Target, large ribosomal subunit protein bL21 from Ureaplasma parvum serovar 3: MFAIFQTGGKQYKVQQGEKIYVEKLDLEVGSKISFDQVIMVEGSVGTPFVKNAVVNATVIKQGKQKKINIIKFKSKKHHLKRQGHRQPYTQLVIDSISVK

Starting minibinder, 69 residues: SSEFIRLLIRMLEKLEREVSGEDRRIVRRYIRMLREMIRRGIDDKDPDTERYLFQIVNSMREIIMRLQQ

Co-folded model of the target and the binder:
């Protein structure tokens, strides 16, 4: 059974048992979370969301992506600045997909 | 695998029977493209493929909303 759900302005295609990385959620590892913004679930498309559909997940990791360099300009003195940045993420495991 | 692509084809075939005009032409075009992707062995987990499949899901959503008006 496939579902597509939306969180953090992004969409994710999932099946039960799948591990995915999403935009950071402010939850402790081990927390359970349910997503009801389900765009699609096996055979049904939401307008805007599939009624009574829920994706249940558990937070298994909080982390940051590998370091990237971003460039910031300080206009007052014509300084070129480079800043290290690591995008935060939350890893989830999909416990179940429910449709009533 | 092609499991998700095959699911989308089944859903589009159902929608094709409910729409007419331009929306039916759009649905038929998606069905042809998805069948070709299966014939070419395209994996539905490939990130570029997945992005395209999400565009199709969003198009189906827009078409279904027009039917409900």
């Amino acid at each position: 059974m496939f579902a597509i759900f939306q969180t953090g302005g992004k969409q994710y295609k999932v099946q039960q048992g799948e591990k995915i990385y999403v935009e950071k959620l402010d939850l402790e590892v081990g927390s359970k979370i349910s997503f009801d913004q389900v765009i699609m679930v096996e055979g049904s498309v939401g307008t805007p969301f599939v009624k009574n559909a829920v994706v249940n997940a558990t937070v298994i990791k909080q982390g940051k992506q590998k370091k990237i360099n971003i460039i910031k300009f300080k206009s007052k003195k014509h300084h070129l600045k480079r800043q290290g940045h690591r995008q935060p993420y939350t890893q989830l495991v999909i416990d179940s997909i429910s449709v009533k | 695998s092609s499991e998700f692509i095959r699911l989308l084809i089944r859903m589009l075939e159902k929608l094709e029977r409910e729409v007419s005009g331009e929306d039916r032409r759009i649905v038929r075009r998606y069905i042809r493209m998805l069948r070709e992707m299966i014939r070419r062995g395209i994996d539905d987990k490939d990130p570029d493929t997945e992005r395209y499949l999400f565009q199709i899901v969003n198009s189906m959503r827009e078409i279904i909303m027009r039917l409900q008006q």

The site was a patch of target strands and loops, with nonpolar Phe2, Ile4, Ile39, Met40 and Val45, polar Gln11 and Lys13, and a stretch from Glu42 to Pro48 offering backbone groups for hydrogen bonding. The binder met it with helices 1 and 3. All structures here were computer models, and effects on binding were predicted from those modelled interfaces, not measured. Each mutant was made from, and compared with, the best design so far, called the parent.

Met65Arg, in binder helix 3, was predicted to boost binding and was carried forward. Both side chains rested against target Thr47. Arginine may suit a polar loop residue better than methionine does, but the unchanged contact did not explain the gain.

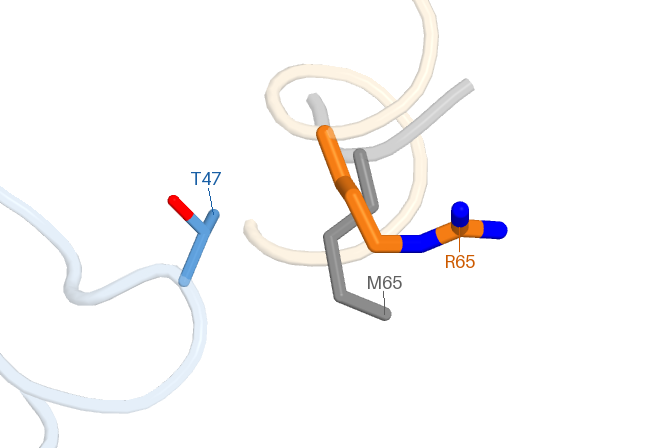
Met65Arg beside target Thr47, with the old side chain gray, the new one orange and the target blue. In every panel, a dashed line is a polar contact in that particular model; the description keeps to bonds found in a majority of the models.

With Arg61His, one turn earlier, predicted affinity was far lower. The arginine had lain against target Ile39 and Val45 while hydrogen bonding to the backbone of Gly46 and Pro48. Histidine kept the Gly46 bond and touched Thr47 and Pro48, but gave up the rest, probably for lack of reach. Binder Gln68 also lost its bond to target Thr47, and new packing by binder Phe4 and Met60 did not compensate.

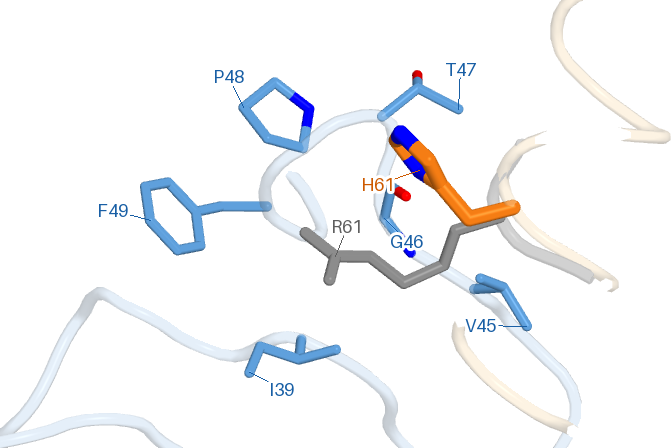
Arg61His with target Ile39, Val45 and Gly46 through Phe49.

Lys14Arg, in helix 1, left predicted affinity about the same. The lysine had no consistent partner, whereas arginine reached the backbone of target Gly43. An extra hydrogen bond may add little when it replaces bonds to water, and the parent kept its lysine.

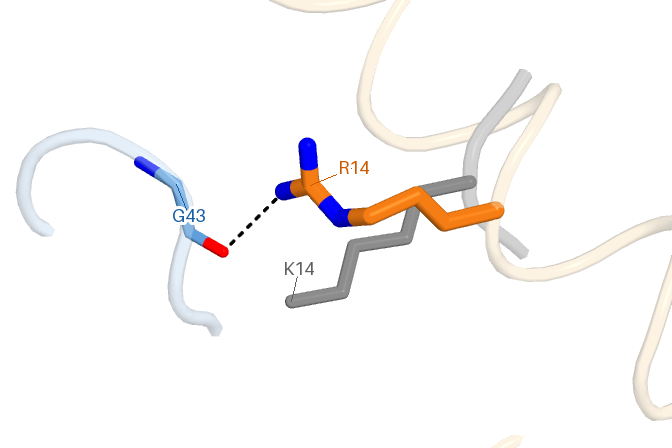
Lys14Arg near target Gly43.

Met11Asn was predicted to diminish binding sharply. From helix 1, the methionine had covered target Met40, Gly43 and Ser44. The mutant could not be placed reliably on the target, so there were no new contacts from which to read a cause.

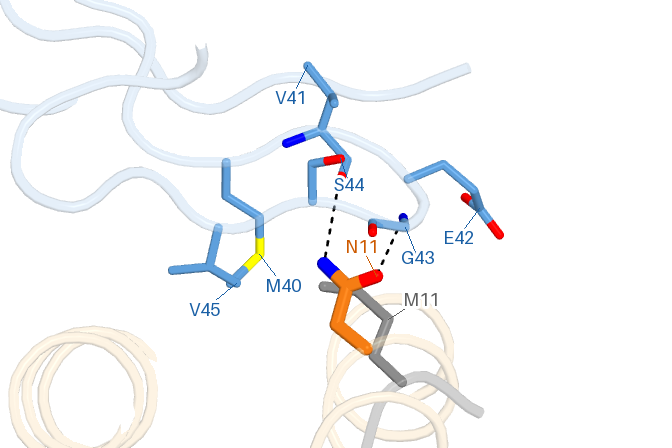
Met11Asn with target Met40 through Val45.

Predicted affinity was also much lower for Leu8Asp, in the same helix. Leucine had touched target Met40, and with aspartate the binding geometry became uncertain. A charge beside a nonpolar surface can be costly, and aspartate is a poor helix former, so either the interface or the binder's fold might have suffered.

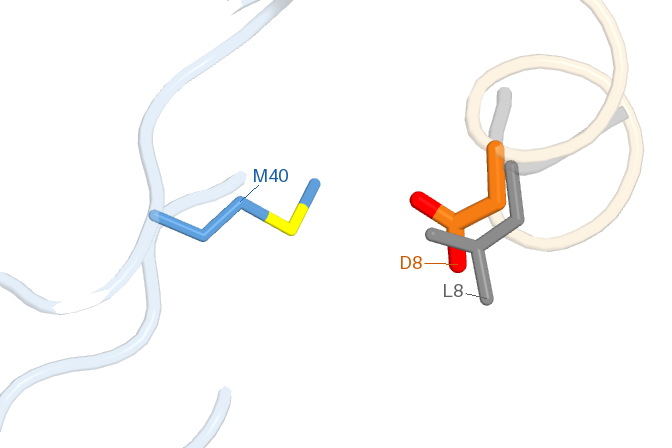
Leu8Asp, overlaid on the parent's pose, beside target Met40.

Phe54Gln, in helix 3, gave a large drop in predicted affinity. The ring had sat against target Ile4, Gln11 and Lys13, while glutamine only grazed Gln11. Binder Met11 also came away from target Ser44. Losing nonpolar surface against the target's strands was a likely cause.

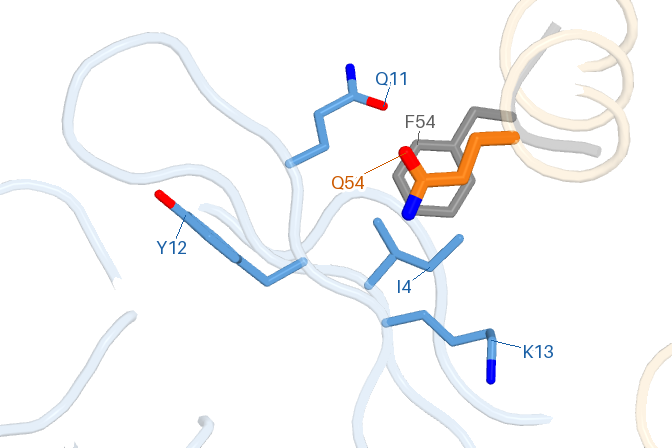
Phe54Gln with target Ile4, Gln11, Tyr12 and Lys13.

Predicted affinity was higher with Ile64Val, which joined Arg65 in the parent. Valine, one carbon smaller, met the same target residues from helix 3, Val45 and Thr47. It may have fitted there more comfortably, though the contacts alone could not show why.

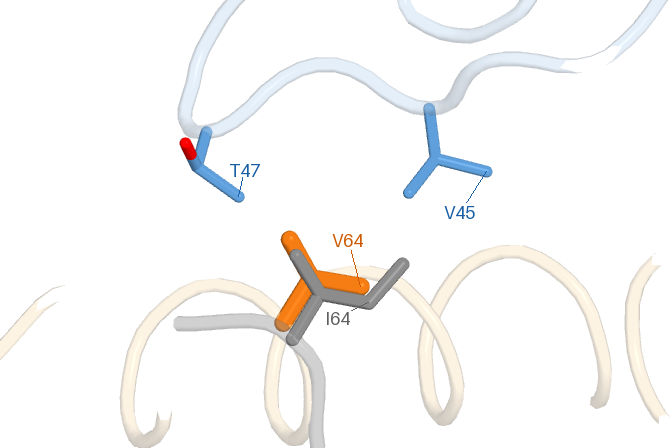
Ile64Val beside target Val45 and Thr47.

Arg65Ala made little difference to predicted binding, and arginine stayed. Even alanine touched target Thr47. This argued against a need for arginine's charge or length, and suggested that the earlier gain might have come from removing methionine.

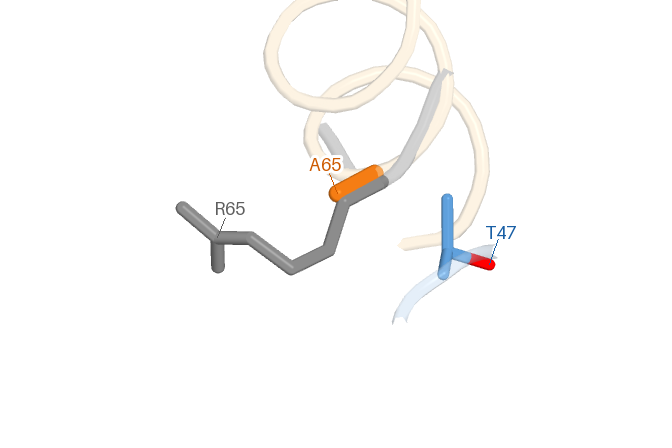
Arg65Ala beside target Thr47.

Phe54Ile was predicted to boost binding, and this mutant became the parent. Isoleucine retained the packing against target Gln11 but not the ring's contacts with Ile4 and Lys13, while binder Asn58 gained a hydrogen bond to Gln11. Set beside the glutamine result, this suggested that a compact nonpolar side chain suited the position, perhaps by leaving room for the neighbouring polar pair to meet.

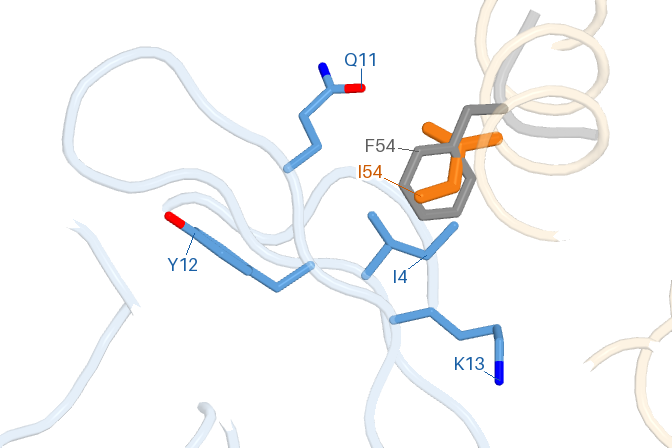
Phe54Ile with target Ile4, Gln11, Tyr12 and Lys13.

The charge reversal Arg28Glu, in helix 2, was essentially neutral for predicted affinity and was not kept. Neither side chain made a lasting contact with the target, consistent with a position outside the interface.

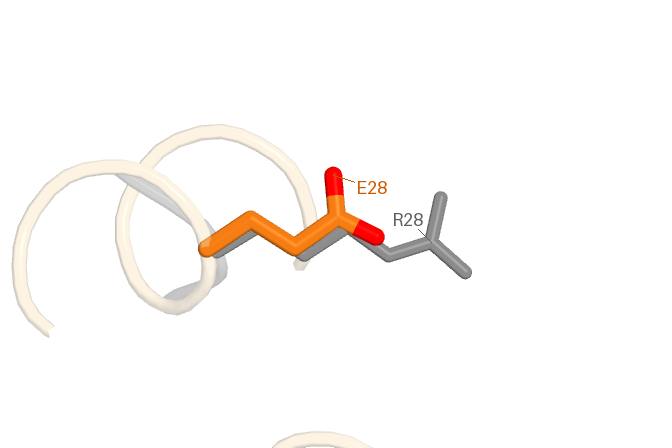
Arg28Glu, with no target residue near enough to draw.

Predicted binding hardly moved with Glu3Leu, so the parent stood. Near the start of helix 1, both residues leaned on target Phe2. Leucine might seem the natural partner for an aromatic ring, but glutamate's methylene groups apparently served as well.

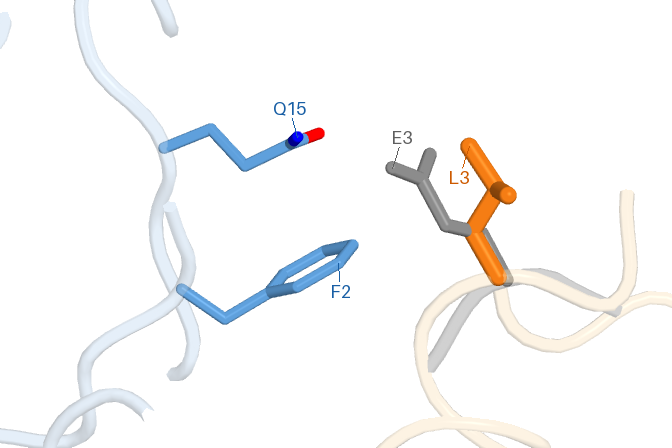
Glu3Leu with target Phe2 and Gln15.

For Ile54Asn, predicted affinity was far lower. Where isoleucine had pressed against target Gln11, asparagine merely brushed Ile4. Binder Glu50 lost its packing and salt bridge with target Lys13, and binder Met60 lost its contact with target Val45, although binder Leu8 picked up target Met40. As with glutamine, a polar amide seemed unable to seat this part of helix 3.

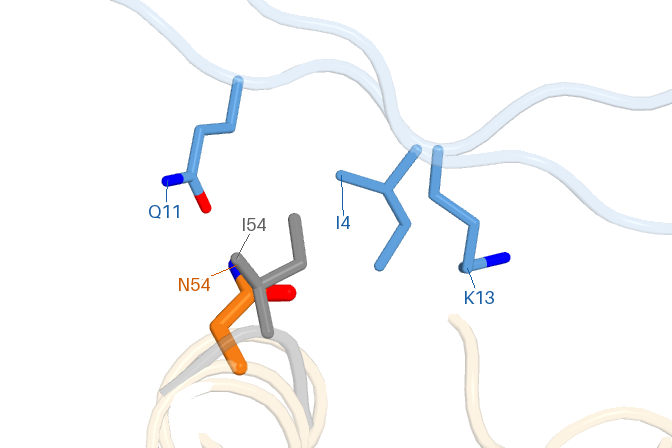
Ile54Asn with target Ile4, Gln11 and Lys13.

Met11Asn, repeated in the parent that now carried Val64 and Ile54, left predicted affinity roughly unchanged and was not adopted. Asparagine gave up methionine's contacts with target Met40 and Ser44, but stayed against Gly43 and hydrogen bonded to the Glu42 backbone. Binder Leu8 moved into contact with target Met40. The revised helix 3 may have made the interface more tolerant than before, though neither of its new mutations could be singled out.

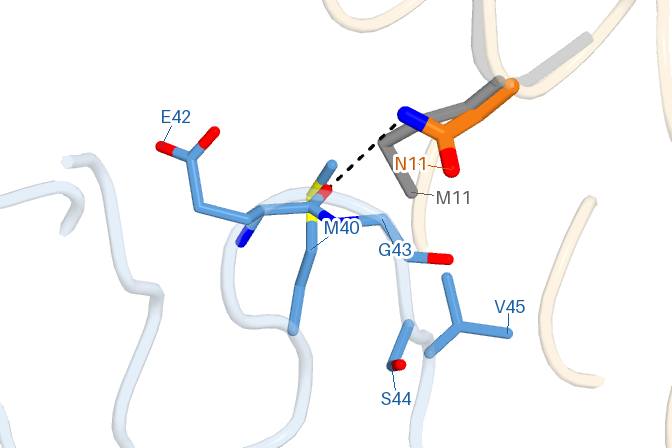
Met11Asn with target Met40 and Glu42 through Val45.

Phe4Asn, in helix 1, was predicted to diminish binding greatly. The ring had spanned target Phe2, Lys13 and Met40, of which asparagine reached only Phe2. Binder Glu3 also lost touch with target Phe2, and a new contact between binder Ile54 and target Ile4 did not make up the difference. This broad patch probably needed a large nonpolar cover.

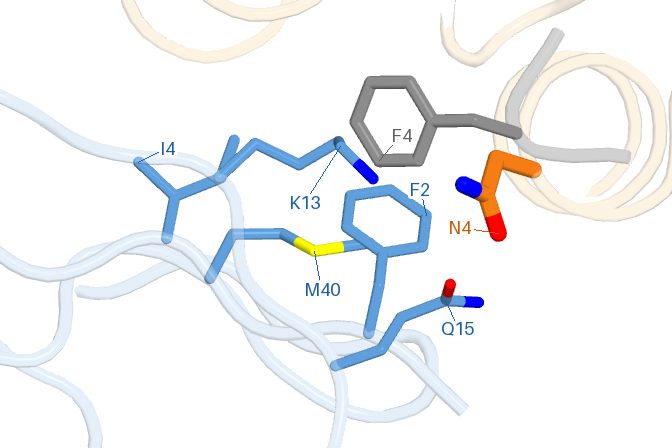
Phe4Asn with target Phe2, Ile4, Lys13, Gln15 and Met40.

Leu7Ala had about the same predicted affinity as the parent, which was retained. Alanine still met target Glu42 but lacked leucine's contacts with Phe2 and Met40. Those contacts appeared dispensable, possibly because binder Phe4, one turn away, covered the same residues.

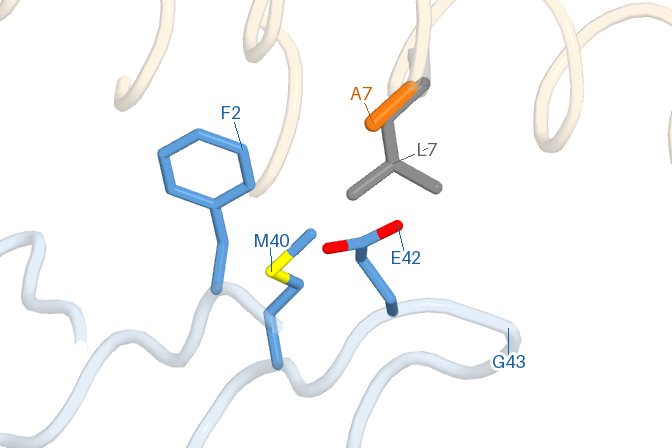
Leu7Ala with target Phe2, Met40, Glu42 and Gly43.

Met11Val brought no appreciable change in predicted binding and was not carried forward. Valine kept only Gly43 of methionine's target partners, and binder Met60 slipped off target Val45. Binder Leu8 again took up contact with target Met40, perhaps offsetting the shorter side chain.

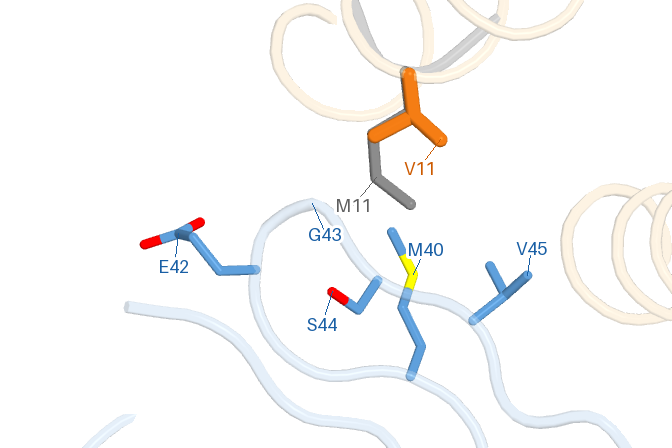
Met11Val with target Met40 and Glu42 through Val45.

The best design combined Met65Arg, Ile64Val and Phe54Ile, all in helix 3, and its predicted affinity was far higher than the starting design's, with a confidently modelled interface.

Final sequence: SSEFIRLLIRMLEKLEREVSGEDRRIVRRYIRMLREMIRRGIDDKDPDTERYLIQIVNSMREIVRRLQQ

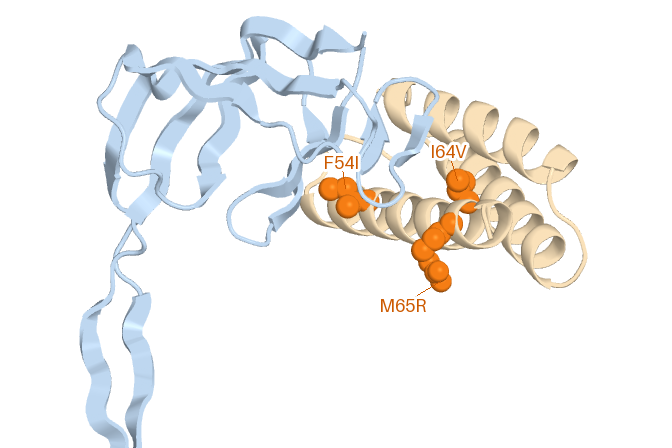
The final complex, with the target pale blue, the binder pale orange and the side chains changed by Phe54Ile, Ile64Val and Met65Arg as orange spheres.

For this target, the predictions favored three anchors on the binder: a large nonpolar residue such as phenylalanine at position 4, over target Phe2, Lys13 and Met40; a nonpolar residue at 54, preferably isoleucine, against target Gln11; and arginine at 61, reaching the target backbone at Gly46 and Pro48. Valine was preferred to isoleucine at 64, and arginine to methionine at 65, where alanine did about as well as arginine. Polar links from binder Glu50, Asn58 and Gln68 accompanied the best design but were never tested directly.

Binder positions 3, 7, 14 and 28 tolerated the mutations tried without benefiting from them, and tolerance at 11 depended on the parent. The changes the predictions warned against were polar amides at 4 or 54, aspartate at 8, and histidine in place of the long arginine at 61.